# Substitutions in an antibody Fv modelled against the ATP synthase epsilon chain

The surface covered by this Fv, on the ATP synthase epsilon chain of Psychromonas, consisted mainly of strands and neighbouring loops bearing both hydrophobic and charged side chains. All structures and binding effects described here were computed, and none was measured.

Target sequence: MAAQIQLKILLPYATFAEKLDVERIVAETNLGFIGILPNRLDCSAVLTAGIFCYQCKNKAEVFIAVDQGILVKTGFNVLVSVRRAIGQADLSRLHALVKKEFLVVDENEKRLQATMVKLETGFLRQLGNFQHQ

Starting Fv: VH: DVQLQESGPSLVKPSQTLSLTCSVTGDSISDEAWSWIRKFPGNRLEYMGYVEDKENPYYNPSLKSRISITRDTSKNQYYLDLNSVTTEDTATYYCANGSLDYWGQGTLVTVSA VL: DIVLTQSPATLSVTPGNSVSLSCRASQSVVAFLHWYQQKSHESPRLLIKFTNDRESGIPSRFSGSGSGTDFTLSINSVETEDFGMYFCQQDLLGLYTFGGGTKLEIK

The two are predicted to dock like this:
Amino acid sequence: MAAQIQLKILLPYATFAEKLDVERIVAETNLGFIGILPNRLDCSAVLTAGIFCYQCKNKAEVFIAVDQGILVKTGFNVLVSVRRAIGQADLSRLHALVKKEFLVVDENEKRLQATMVKLETGFLRQLGNFQHQ
Amino acid sequence: DVQLQESGPSLVKPSQTLSLTCSVTGDSISDEAWSWIRKFPGNRLEYMGYVEDKENPYYNPSLKSRISITRDTSKNQYYLDLNSVTTEDTATYYCANGSLDYWGQGTLVTVSA
Amino acid sequence: DIVLTQSPATLSVTPGNSVSLSCRASQSVVAFLHWYQQKSHESPRLLIKFTNDRESGIPSRFSGSGSGTDFTLSINSVETEDFGMYFCQQDLLGLYTFGGGTKLEIK
């Protein structure tokens, strides 16, 4: 009998999915896709907003758009804790949904940080120029 | 003990619809995904798509406008329809399970005037 | 699409010798690379799944290795029954693709 993953996907207030016969998992990290198989080493990973996929033997791939979270594999148990998750069959729609819904807040935070750095740098340059005068 | 067997015409004329049947024995087709793959002359394999119980079928984008994969659980069969065929669709067609570890024998379909 | 390039296209070997067949992916498939054998007038037969997991009933002289973009099927001490076509296949996400094949033939 081939070994199988027991997968649980958690949201802050609910269990999104629980599957006991998973053959493989694919998830996105900031360094690219990672793959989880039953007979591979335990691991943990920080997930970025992106596509999460799992597949039971002889079943269709299940695609899920997930927000940021973590994945921990311990033996044959995989626990995934993410901020949000939305299931869809159409992979192209999930990519668009991730980009529109899950990444927008991060873009605003990045723009604010960049703006703050520019303001701080400009202020320090002005202060430096004043002191040299 | 799962066995798959392709059936259908061996010769199809250009512009017609190629229709094949896969008969599955030794297991029910319910609740699983079932695939079609073809092998062209010259040994190039192409995954065509799958069908499953409740979800939309998945189709290779290169075939999406021409392909339909359907099933009939009461007959334990699933089907391939490929519209508007050309001679470039000449290939050996295989049915297979979702994990691609059980394959049918394959059936050669020649598209010729 | 993820393109799988197999080399060499043809490999001639004397039975008893060992060989390695190469499969290179156009982008990382992580470990989701599988190997099939197809003899004349037969259906493809799964040999190795997920890079190195030998399928039940496959002789131990077959082994797989690699990761990311570069994968190898090794056959230790080739037997006369091993001659035929070998294909790699990837199933990372969405569309599954196959390599062009390597023909293993007697020298």

Numbering is sequential along each chain. Binder residues are marked VH or VL, and unmarked residues belong to the target. Each variant was compared with the parent sequence, the best design up to that point.

1. VL L93E replaced a CDR-L3 leucine that lay against V26, F33, C53 and F63. Predicted affinity fell sharply, and no reliable complex emerged. Burying a carboxylate in this hydrophobic patch was probably too costly.

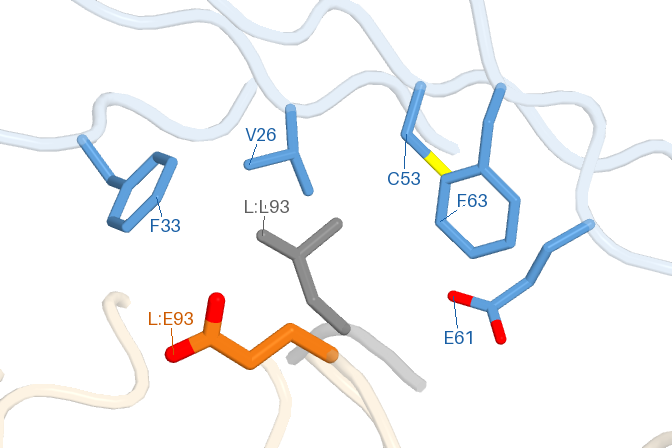
VL L93E near target V26, F33, C53 and F63, with the old side chain gray, the new one orange and target residues blue. Dashes in these pictures mark polar contacts in a single prediction; a bond that most other predictions lack is treated as absent in the text.

2. VH G98A + VL L93V altered a glycine that grazed N58 and the same leucine. Predicted binding was reduced. VH A98 packed against N58, but VL V93 kept only F63, and VL G94 lost its backbone hydrogen bond to E61. Valine may have been too short, although the alanine could share the blame.

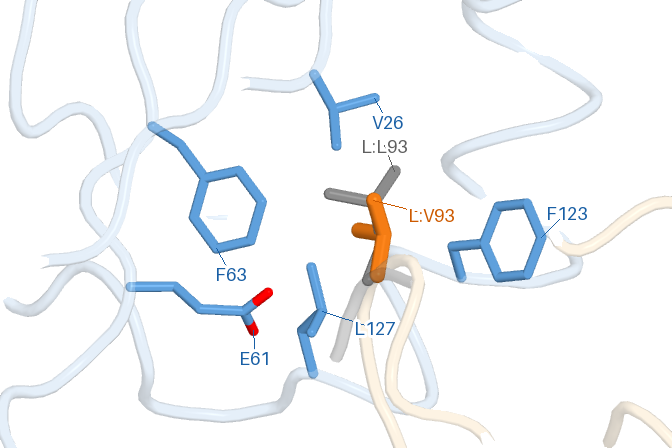
VL L93V near target V26, E61 and F63.

3. VH S99E changed a CDR-H3 serine that hydrogen-bonded with both the backbone and side chain of N58. It was predicted to be strongly deleterious. The Fv could not be placed with confidence, suggesting that glutamate was too large for this close polar fit.

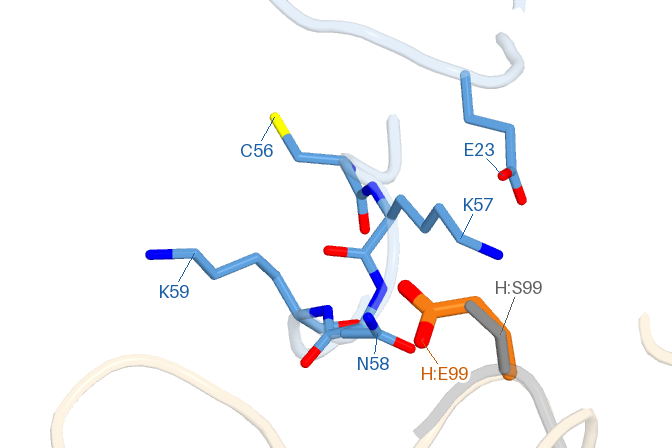
VH S99E near target K57, N58 and K59.

4. VH E32K reversed the charge of a CDR-H1 residue resting on N58. Predicted binding was essentially unchanged. Lysine made the same contact, which apparently depended little on charge.

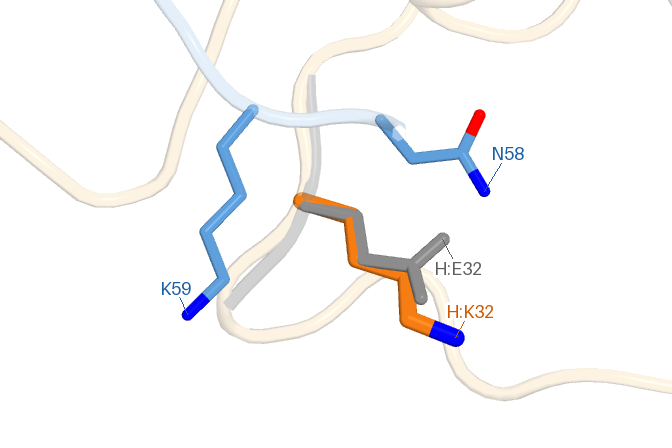
VH E32K near target N58 and K59.

5. VH S99R + VL G94H replaced the serine bonded to N58 and the glycine whose backbone bonded to E61. The pair was predicted to diminish binding greatly and gave no dependable binding mode. Either bulky side chain could have crowded its site.

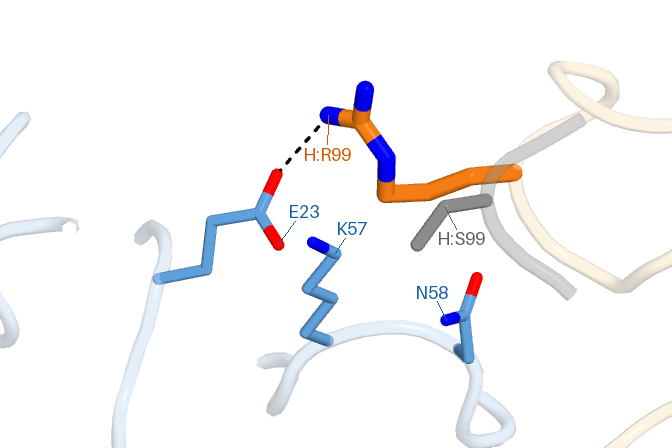
VH S99R near target E23, K57 and N58.

6. VL L93F put an aromatic ring in place of the leucine touching V26, F33, C53 and F63. Predicted affinity fell steeply, leaving the orientation of the Fv uncertain. Together with the glutamate and valine results, this suggested that the patch required the right shape as well as hydrophobicity.

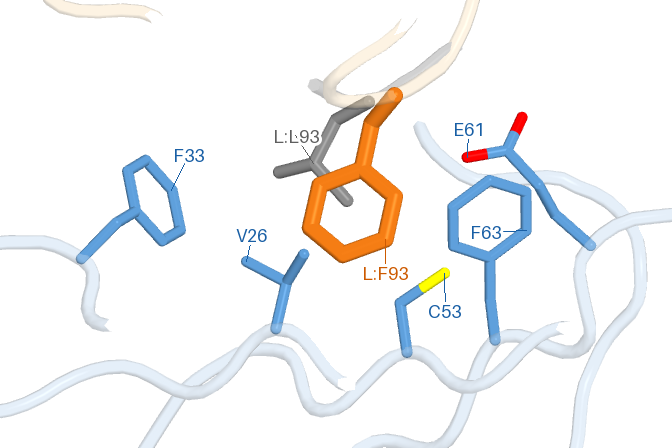
VL L93F near target V26, F33, C53 and F63.

7. VL F50Y + VL G94L changed the glycine bonded to E61 and a CDR-L2 phenylalanine that packed against E23, R24 and L37, its backbone bonded to R40. Predicted binding was greatly reduced, with no convincing complex. Both variants that enlarged VL G94 fared badly, hinting at limited room, but each carried another substitution.

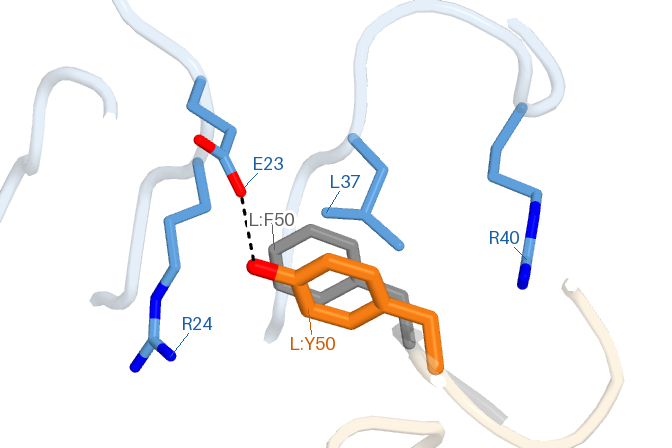
VL F50Y near target E23, R24, L37 and R40.

8. VH E52L + VL L92F replaced a glutamate at the fringe of A60 and a leucine that touched V26 and made a backbone hydrogen bond to R24. The combination was predicted to be neutral. VH L52 remained peripheral, while VL F92 reached F33 as well as V26 but lost the R24 bond. The Fv shifted, and VH N97 lost its bond to N58 as VH G98 gained one. Gains and losses seemingly cancelled.

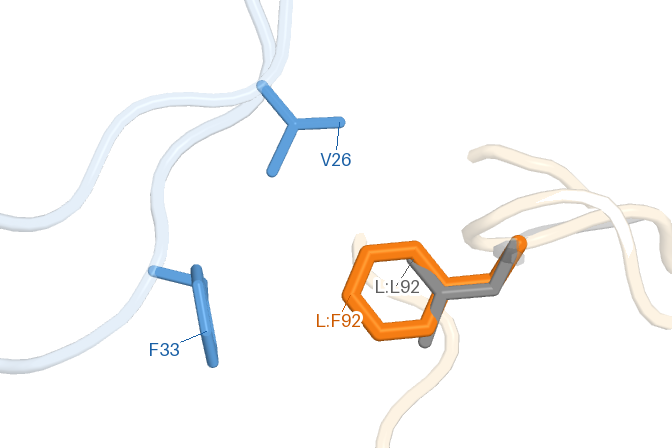
VL L92F near target V26 and F33.

9. VL L95Q altered a CDR-L3 residue with no persistent target contact. It was predicted to boost binding and entered the parent sequence. Glutamine made no lasting contact either, and the VL L92 backbone bond to R24 disappeared, so the contacts did not explain the gain.

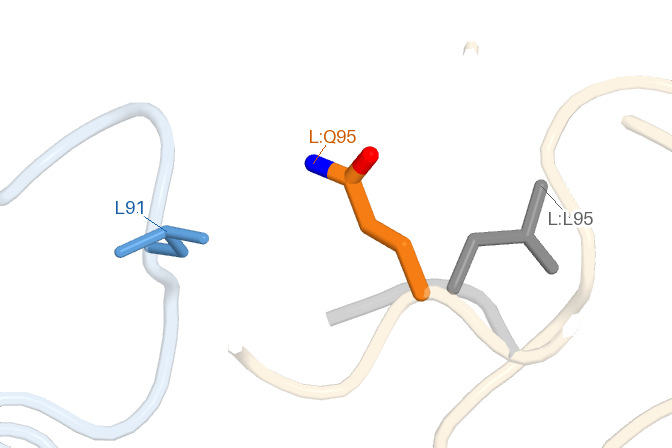
VL L95Q near target L91.

10. VL N52V removed a CDR-L2 asparagine that hydrogen-bonded to R40. Predicted affinity rose, and the substitution was carried forward. Valine only brushed R40, but VL K49 now formed a salt bridge with E23. That ion pair may have outweighed the lost hydrogen bond.

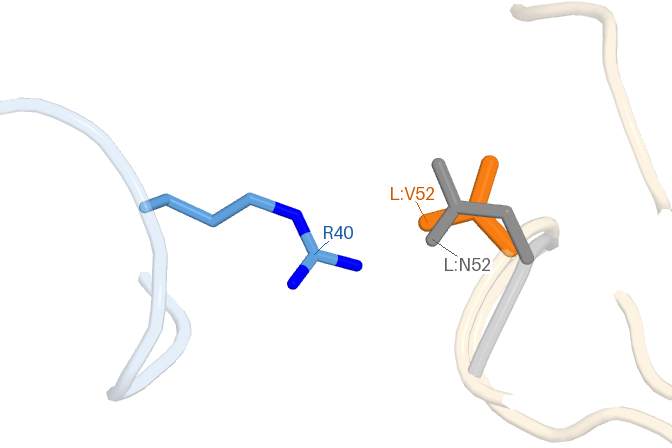
VL N52V near target R40.

11. VH A33Q + VH Y50I changed an alanine that touched K59 and shared a backbone hydrogen bond with N58, and a tyrosine lying on A60. Predicted binding was about the same. VH Q33 kept the bond and packed along N58, K59 and A60, whereas VH I50 had no steady contact. In the shifted complex, VL Y96 lost its bond to E61. The added packing perhaps offset these losses.

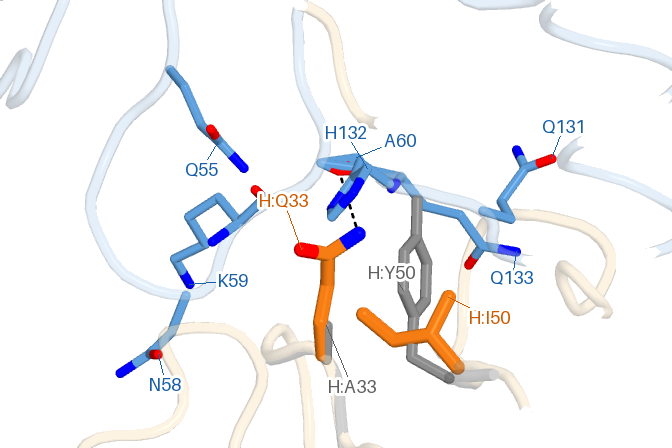
VH A33Q + VH Y50I near target N58, K59 and A60.

12. VH D31S + VL F50L replaced an aspartate whose backbone bonded to K59 and the phenylalanine contacting E23, R24, L37 and R40. The pair was predicted to be highly deleterious. VH S31 scarcely reached K59, and VL L50 retained only L37. The VH N97 bond to N58 and the VH D101 salt bridge with K57 also vanished. Losing the broad ring was a plausible cause, though not an isolated one.

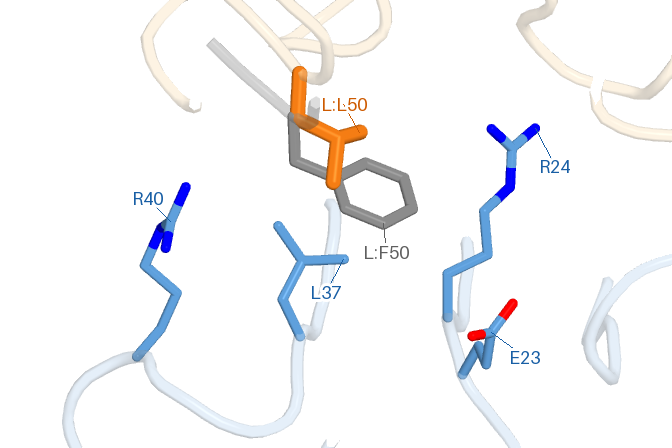
VL F50L near target E23, R24, L37 and R40.

13. VL F50R + VL D91Y changed that phenylalanine and an aspartate that held R24 through a salt bridge and a backbone hydrogen bond. Predicted affinity fell markedly, and no trustworthy arrangement was found. An arginine near R24 and R40 may have been repelled, and tyrosine could not have preserved the salt bridge.

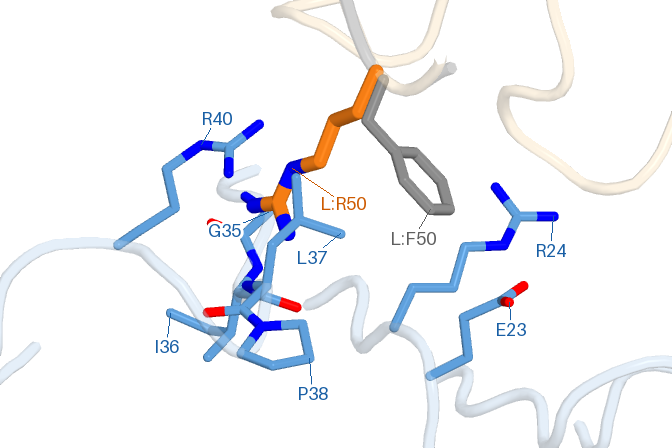
VL F50R near target E23, R24, L37 and R40.

14. VL D53L replaced a CDR-L2 aspartate salt-bridged to R40 in the parent sequence. This was predicted to diminish binding severely, and the model settled on no clear complex. Leucine presumably left R40 without a charged partner.

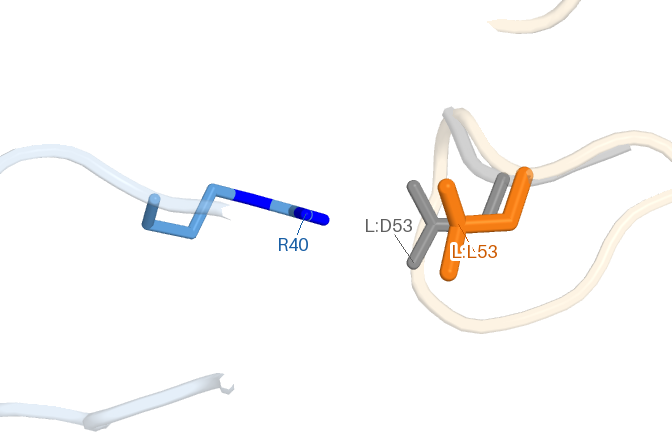
VL D53L near target R40.

15. VH E32K, at the glutamate resting on N58, was tested again in the current parent sequence. It was predicted to be neutral. Lysine now barely reached N58, supporting a minor role for this side chain.

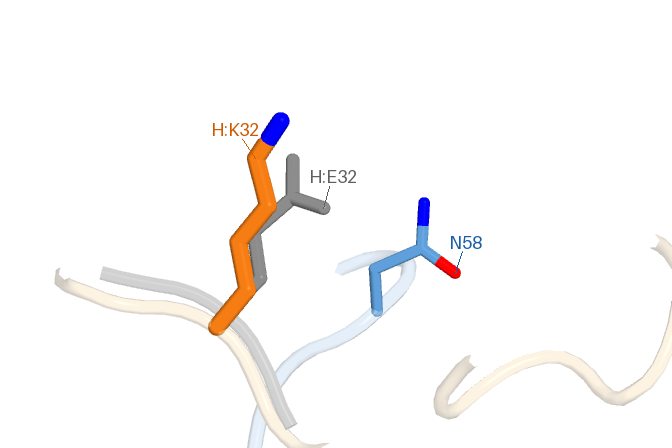
VH E32K near target N58.

16. VL K49W replaced a framework lysine that paired with E23 but also sat near the like-charged K57. Predicted binding was much reduced. Tryptophan packed against E23, and the Fv shifted. The lost salt bridge and added bulk probably outweighed any relief from repulsion.

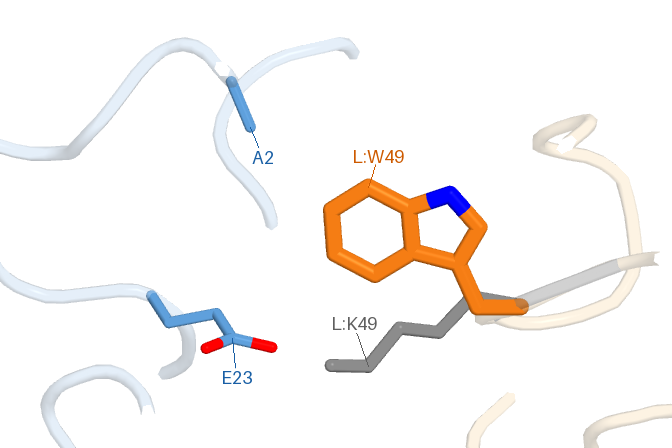
VL K49W near target A2 and E23.

17. VH E52Q + VL D91H changed a glutamate lying against A60 and the aspartate paired with R24. Predicted binding was improved, and both were retained. VH Q52 hydrogen-bonded to the A60 backbone. VL H91 gave up the salt bridge but kept the backbone bond to R24, hydrogen-bonded to R24 and E61, and packed against E61. As the Fv shifted, VL L92 regained its R24 bond, while VL L93 left F63 and VL Y96 lost its E61 bond. The new polar network likely accounted for the gain, but neither substitution was tested alone.

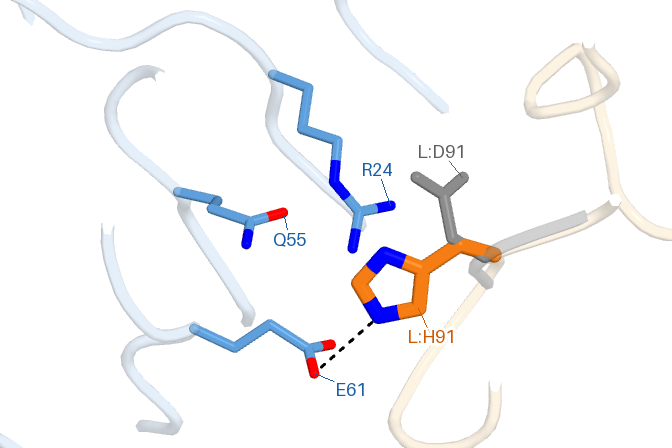
VL D91H near target R24, Q55 and E61.

The best design overall was variant 17, carrying VH E52Q + VL N52V + VL D91H + VL L95Q. Its modelled interface was confident, and its predicted binding was greatly improved over the starting Fv.

Final Fv: VH: DVQLQESGPSLVKPSQTLSLTCSVTGDSISDEAWSWIRKFPGNRLEYMGYVQDKENPYYNPSLKSRISITRDTSKNQYYLDLNSVTTEDTATYYCANGSLDYWGQGTLVTVSA VL: DIVLTQSPATLSVTPGNSVSLSCRASQSVVAFLHWYQQKSHESPRLLIKFTVDRESGIPSRFSGSGSGTDFTLSINSVETEDFGMYFCQQHLLGQYTFGGGTKLEIK

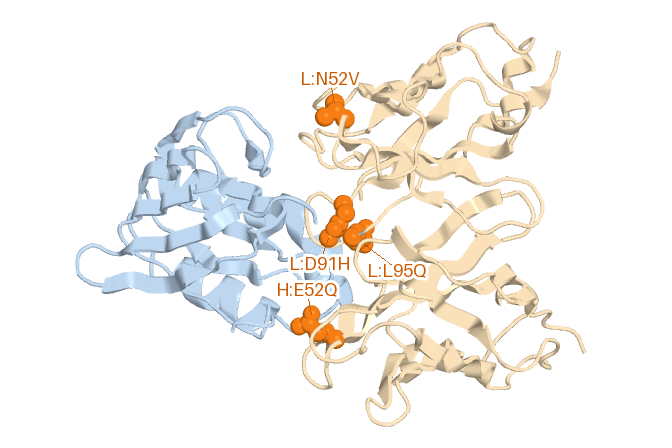
The final complex, with the target pale blue, the binder pale orange and side chains that differ from the start shown as orange spheres.

For this target, the predictions favored leucine at VL 93 against V26, F33 and C53, and a small polar serine at VH 99 within the bonds that held N58. They favored complementary charges, with VL K49 facing E23 and VL D53 facing R40. Less certainly, because the substitutions came in pairs, they favored phenylalanine at VL 50, glycine at VL 94, histidine at VL 91 between R24 and E61, and glutamine at VH 52 beside the A60 backbone. Valine at VL 52 and glutamine at VL 95 were preferred despite little or no direct contact, while VH 32 accepted either charge. The changes to avoid, by these predictions, were a charge or aromatic ring at VL 93, long charged side chains at VH 99, and hydrophobic replacements for the partners of E23 and R40.